The target is a DUF4440 domain-containing protein from Ignavibacteria, possibly just one domain of it: MKLTKSLIGILFLFTHSVYAQHDDRKQELMNVDAQFSKLSEARGVNEAFISYLAEDGVLLRPNNFPILGKEIIKERFFSRPDSGYALTWKPLYADIAQSGELGYTCGIYEFKAMDPEGKPIIGNGTYVSVWKKDQFGNWKLVLDTGNEGLESTLK

The starting design was a 93-residue minibinder: RRVSFDRLSPDEREAILSYVRFFRDSGFFSDPARRAFIRFLSDRFGDPDDRRHERIARALERAIRDNPNASDEELERYVFSLVALQDFRVVDD

The site had an aromatic patch, including target F77, F78, Y85 and F111, which met the binder's loop residues F28 and F29. The binder's first helix lay against target D115, P116 and I121, while its second made salt bridges to target E117 and E148. All structures and binding effects here were computed, not measured.

Each mutant was compared with its parent, the best design up to that point.

## Mutant 1: F22I/R35Y

F22I/R35Y was predicted to make the design bind worse. In the first helix, F22 had packed against target A113 and I121; in the second, R35 had paired with target E148. The mutant lacked a reliable pose, and either the smaller side chain or the lost charge could have been responsible.

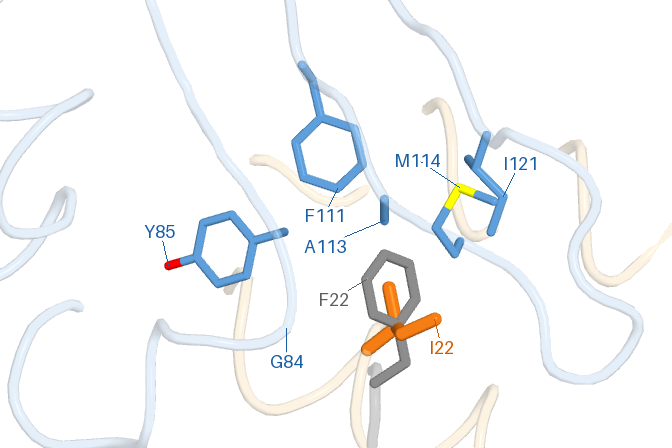
F22I near target F111, A113 and I121, with the old side chain gray, the new one orange and target residues blue. In every panel, a dashed line is a polar contact in that particular model; a bond that most other predictions lack is treated as absent in the text.

## Mutant 2: R44Y

The computed call for R44Y was that binding fell sharply. R44, in the second helix, had formed a salt bridge with target E117, which neutral tyrosine cannot reproduce. No dependable pose emerged.

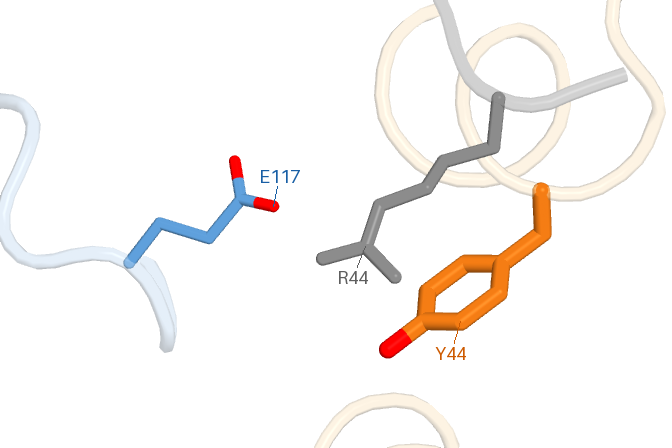
R44Y beside target E117, overlaid on the parent's pose.

## Mutant 3: R44M

With R44M in place, the binder was predicted to underperform the parent. Its placement was again uncertain. Methionine keeps much of arginine's length and flexibility, suggesting that target E117 needed a polar partner.

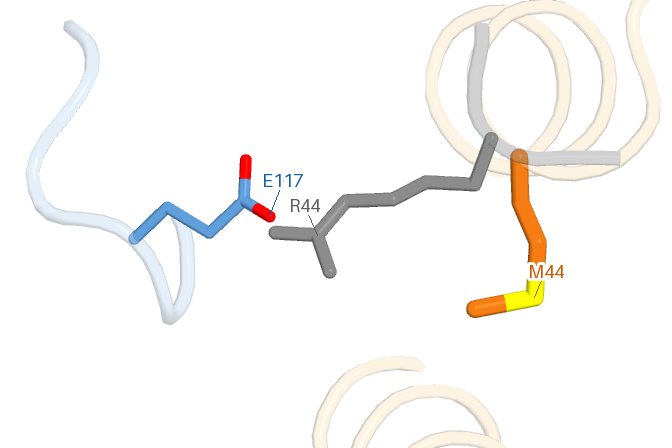
R44M beside target E117.

## Mutant 4: F22V/P68A

F22V/P68A weakened predicted binding. Valine offers less surface than F22 had presented to target A113 and I121. Loop residue P68 had hydrogen-bonded to target R80 through its backbone, which alanine could also do, though less rigidly. No trustworthy pose was available to check either effect.

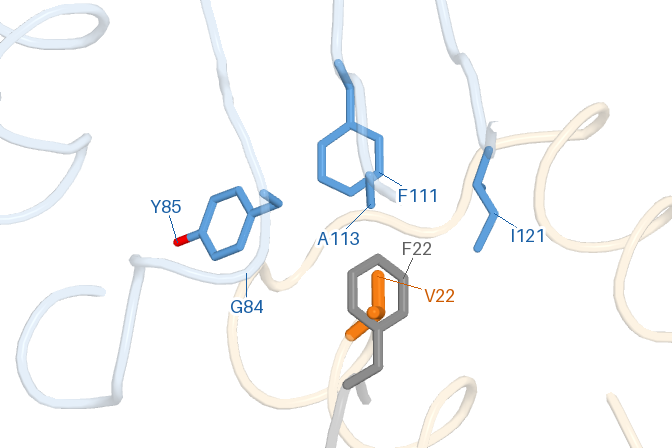
F22V near target F111, A113 and I121.

## Mutant 5: R24A

For R24A, modelled binding was far down, and the pose was unresolved. R24, in the first helix, had rested against target R80 despite their shared positive charge. That packing may have been worth more than the repulsion cost.

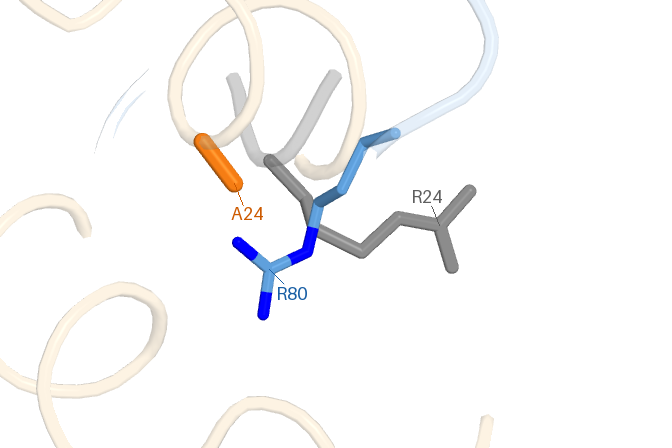
R24A beside target R80, overlaid on the parent's pose.

## Mutant 6: R24K/F28D/D31Q/F40M

Carrying R24K/F28D/D31Q/F40M, the binder roughly matched the parent in predicted binding, and the parent was kept. F28 had nestled against target L59, R61, F77 and F78, a mostly greasy setting ill-suited to aspartate. The binder took a different pose, with none of the four new residues in steady contact, so the tie said little about their fit at the original site.

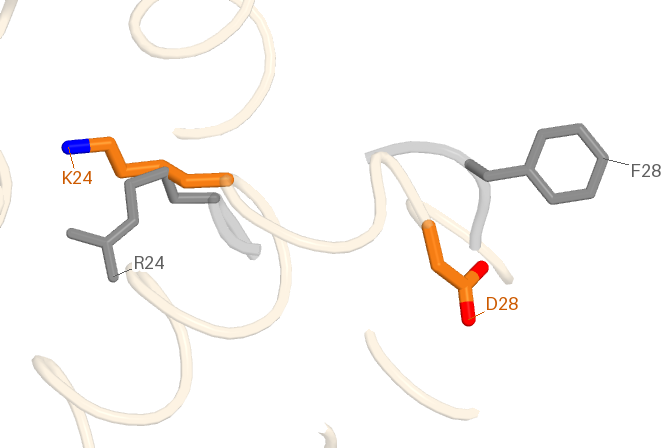
F28D and R24K, with the old binder overlaid on the new pose and no target residue close enough to draw.

## Mutant 7: F22M/G27Q

F22M/G27Q made the design bind worse in the model, with no convincing pose. Methionine removed the ring facing target A113 and I121. G27 had only grazed target F77, but replacing a glycine can also restrict a loop's shape.

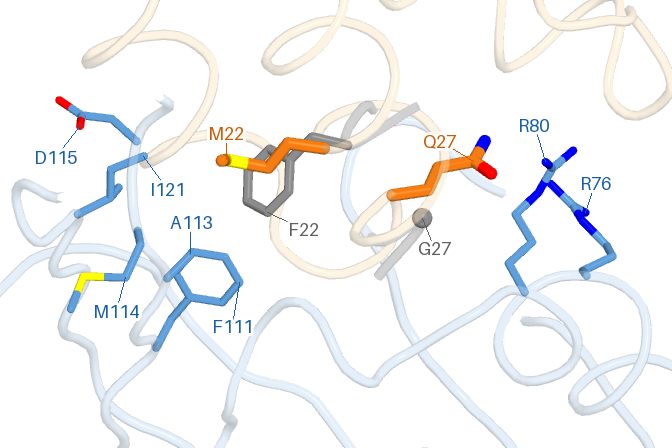
F22M and G27Q, with target R76, R80, A113 and I121.

## Mutant 8: Y19L/G27R

The prediction for Y19L/G27R was weaker binding. Y19, in the first helix, had hydrogen-bonded to target D115 and leaned on P116. Leucine cannot make that bond, but the pose was uncertain and the loop's new arginine might also have mattered.

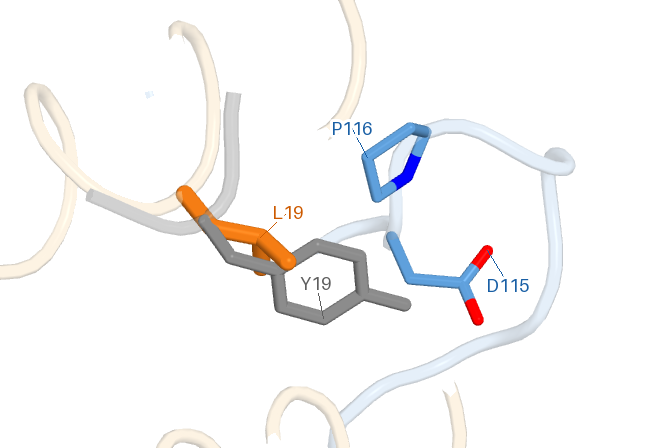
Y19L near target D115 and P116, overlaid on the parent's pose.

## Mutant 9: S26V

With S26V, the binder was predicted to outperform the parent. Serine had scarcely reached target Y85, whereas valine packed against both Y85 and F111. A small hydrophobic group in this loop apparently suited those rings. Binder D43 also gained a salt bridge to target K119, and this mutant became the parent.

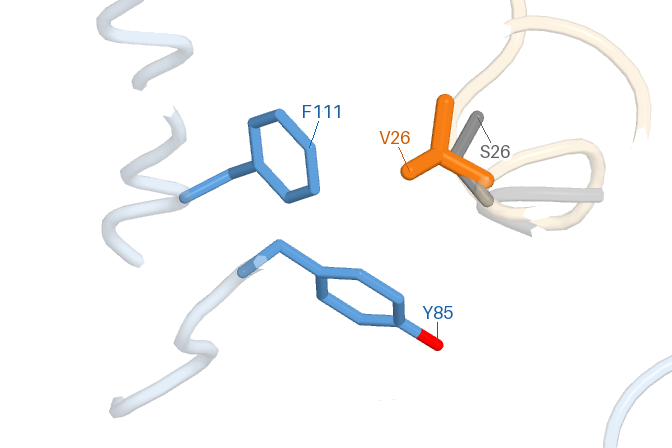
S26V beside target Y85 and F111.

## Mutant 10: F22W/D31A

F22W/D31A strengthened predicted binding, and both substitutions were carried forward. Tryptophan kept the packing on target P116 and I121, traded A113 for M114 and D115, and hydrogen-bonded to the M114 backbone, something phenylalanine's ring cannot do. In the second helix, D31A removed a negative charge next to target E148. Either change could have helped.

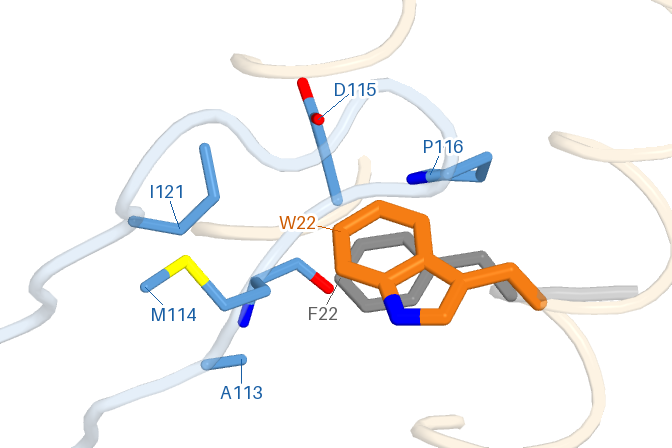
F22W among target A113, M114, D115, P116 and I121.

## Mutant 11: D25P/F28M/R35M/R65E

The computed verdict on D25P/F28M/R35M/R65E was a steep drop in binding. Salt bridges from D25 to target R80 and from R35 to target E148 disappeared. M28 kept most of phenylalanine's contacts but lost target F77. In the third helix, position 65 exchanged target N63 and N64 for a salt bridge to R61, apparently too little compensation.

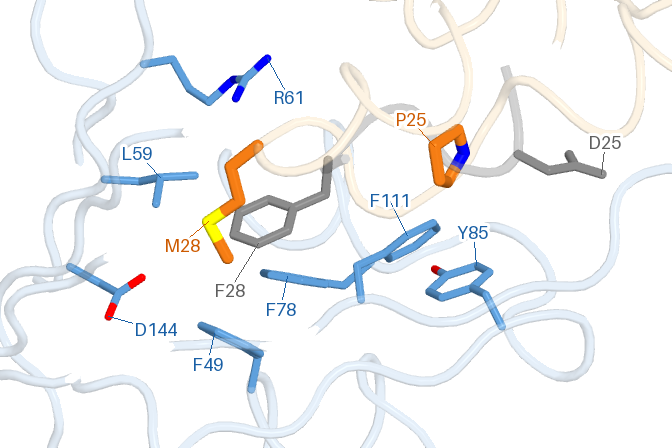
F28M and D25P, with target F49, L59, R61, F78 and Y85.

## Mutant 12: Y19Q/R24L/F29M/F40L

With Y19Q/R24L/F29M/F40L, the binder fell far behind the parent in predicted binding and could not be placed reliably. Along with the arginine against target R80, three rings went: Y19 from target D115 and P116, F29 from target Y85, L87 and F111, and F40 from target E117. The lost packing may have added up.

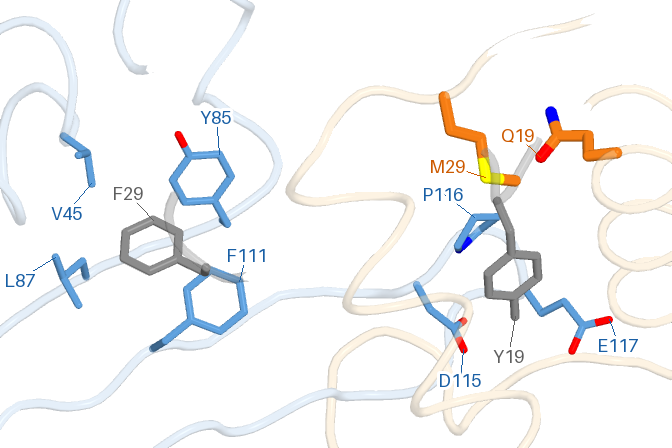
Y19Q and F29M near target Y85, L87, F111, D115 and P116, overlaid on the parent's pose.

## Mutant 13: S30P/P32Q/R44H/D66Q

S30P/P32Q/R44H/D66Q was predicted to make the design bind better, and all four substitutions entered the parent. In the second helix, Q32 kept proline's contact with target F111, reached I121 and hydrogen-bonded to E148. H44 replaced the salt bridge to target E117 with a hydrogen bond, so a polar partner there seemed sufficient in this combination. P30 only brushed target R61, and Q66 made no lasting contact.

Elsewhere, binder F28 reached target L87 and binder N69 bonded to target E75 and R80, while V26 lost target Y85. No single substitution could be credited.

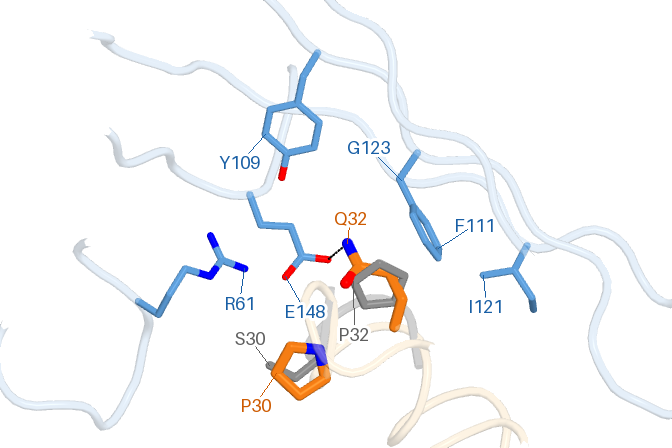
P32Q and S30P, with target R61, F111, I121 and E148.

## Mutant 14: G27P/F29G

For G27P/F29G, modelled binding was sharply down. P27 gained a backbone hydrogen bond to target R61 and packed on Y85, but G29 gave up the ring's contacts with target L87, Y109 and F111. Neighboring F28 also slipped off target L59 and F77, suggesting that the loop's hydrophobic anchor had loosened.

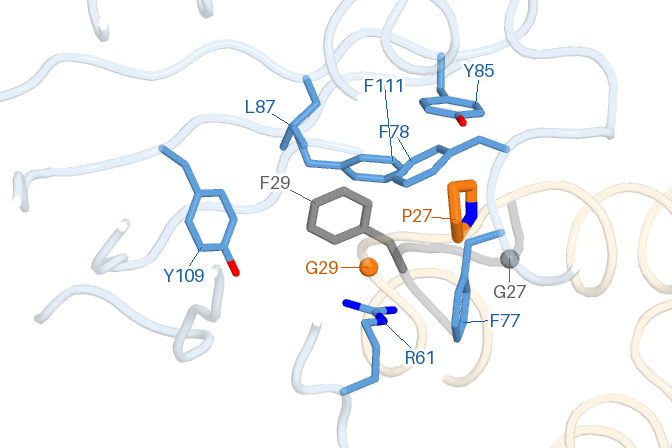
F29G and G27P, with target R61, Y85, L87, Y109 and F111.

## Mutant 15: G27P/R34Q

With G27P/R34Q in place, the binder was expected to trail the parent. P27 packed on target F77, and position 34 had no steady contact before or after. Binder V26 shifted from target F111 to Y85, while R65 and P68 lost packing on target N64 and R76, respectively. Proline may have reshaped the loop unfavorably.

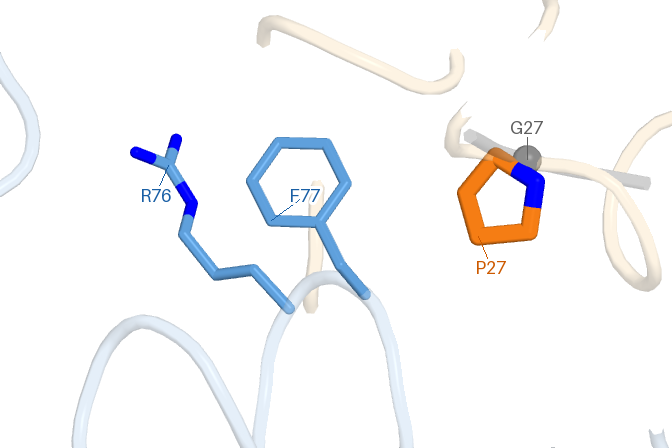
G27P near target R76 and F77.

## Mutant 16: Y19R/R24W/R35N/N69W

Y19R/R24W/R35N/N69W made predicted binding much worse, leaving no credible pose. The parent had used these positions for hydrogen bonds to target D115 and E117 (Y19), packing on target R80 (R24), a salt bridge to target E148 (R35), and bonds to target E75 and R80 (N69). Their effects could not be separated.

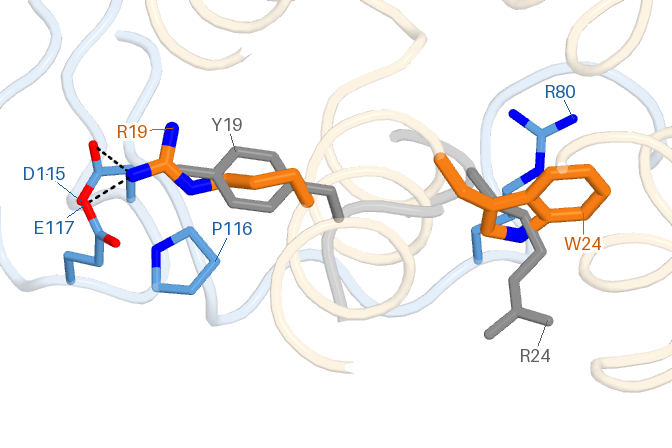
Y19R and R24W, with target R80, D115, P116 and E117.

## Mutant 17: S18A/Y19F/P30S/R65S

The call for S18A/Y19F/P30S/R65S was lower computed binding. F19 preserved tyrosine's packing but, lacking the hydroxyl, lost its hydrogen bonds to target D115 and E117, a plausible cost. A18 loosened its contact with target P116, S30 stayed peripheral, and S65 bonded to target N63 and N64 without arginine's packing. Binder Q32 and N69 also lost their respective bonds to target E148 and R80.

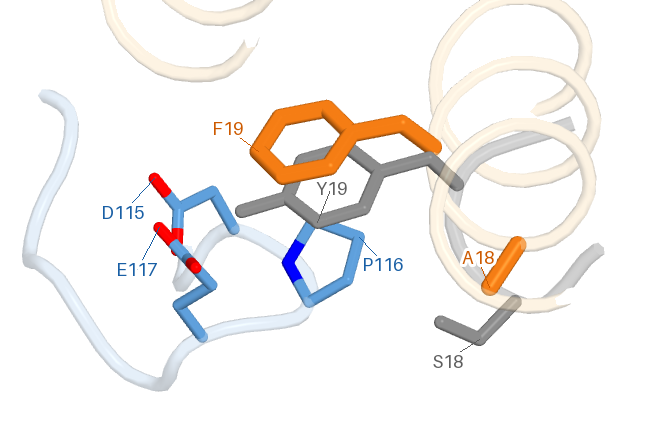
Y19F and S18A, with target D115, P116 and E117.

## Mutant 18: F29G/Q32L/D43E/N69L

Carrying F29G/Q32L/D43E/N69L, the binder underperformed the parent in the prediction. G29 again gave up the aromatic packing. L32 added contact with target I122 but could not hydrogen-bond to E148, and L69 lost asparagine's bonds to target E75 and R80. E43 kept the salt bridge to target K119 but approached the like-charged E117. The extra hydrophobic contact apparently could not offset these costs.

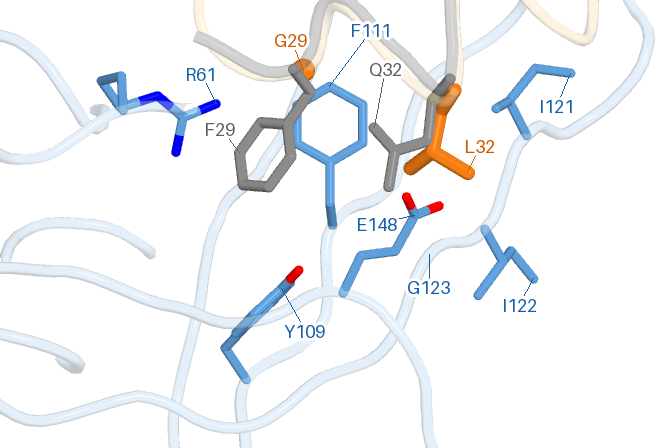
Q32L and F29G, with target Y109, F111, I121, I122 and E148.

## The final design

Mutant 13 was the best overall, with a confidently modelled interface and far better predicted binding than the start. It carried F22W/S26V/S30P/D31A/P32Q/R44H/D66Q.

Final sequence: RRVSFDRLSPDEREAILSYVRWFRDVGFFPAQARRAFIRFLSDHFGDPDDRRHERIARALERAIRQNPNASDEELERYVFSLVALQDFRVVDD

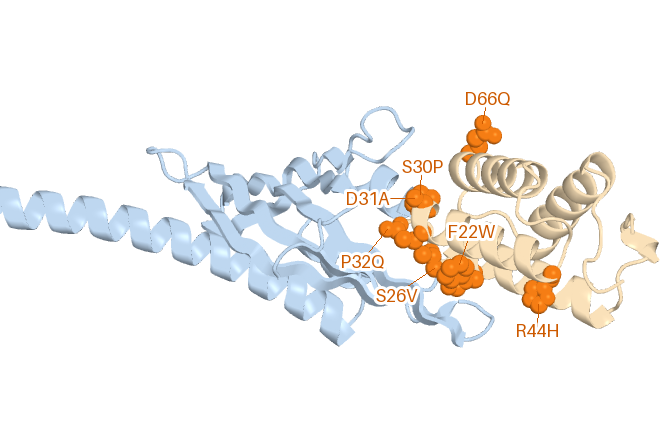
The final complex, with the target pale blue, the binder pale orange and side chains that differ from the start as orange spheres.

## What this target wants

The predictions favored a hydrophobic binder loop on the target's aromatic patch: valine at 26, supported by a single substitution, and phenylalanines at 28 and 29. Along the first helix they favored aromatics that also donate hydrogen bonds, with Y19 facing target D115 and E117 and W22 facing the target's M114 backbone. They also favored keeping R24 against target R80, despite the like charges.

Around that core, the models preferred polar partners: Q32 and R35 for target E148, D43 for target K119, histidine or arginine at 44 for target E117, R65 for target N63 and N64, and N69 for target E75 and R80.

The clearest substitutions to avoid were alanine at 24 and tyrosine or methionine at 44. The predictions also went against shrinking 22, stripping the ring from 29, and replacing G27 or Y19, though those changes were only tried alongside others.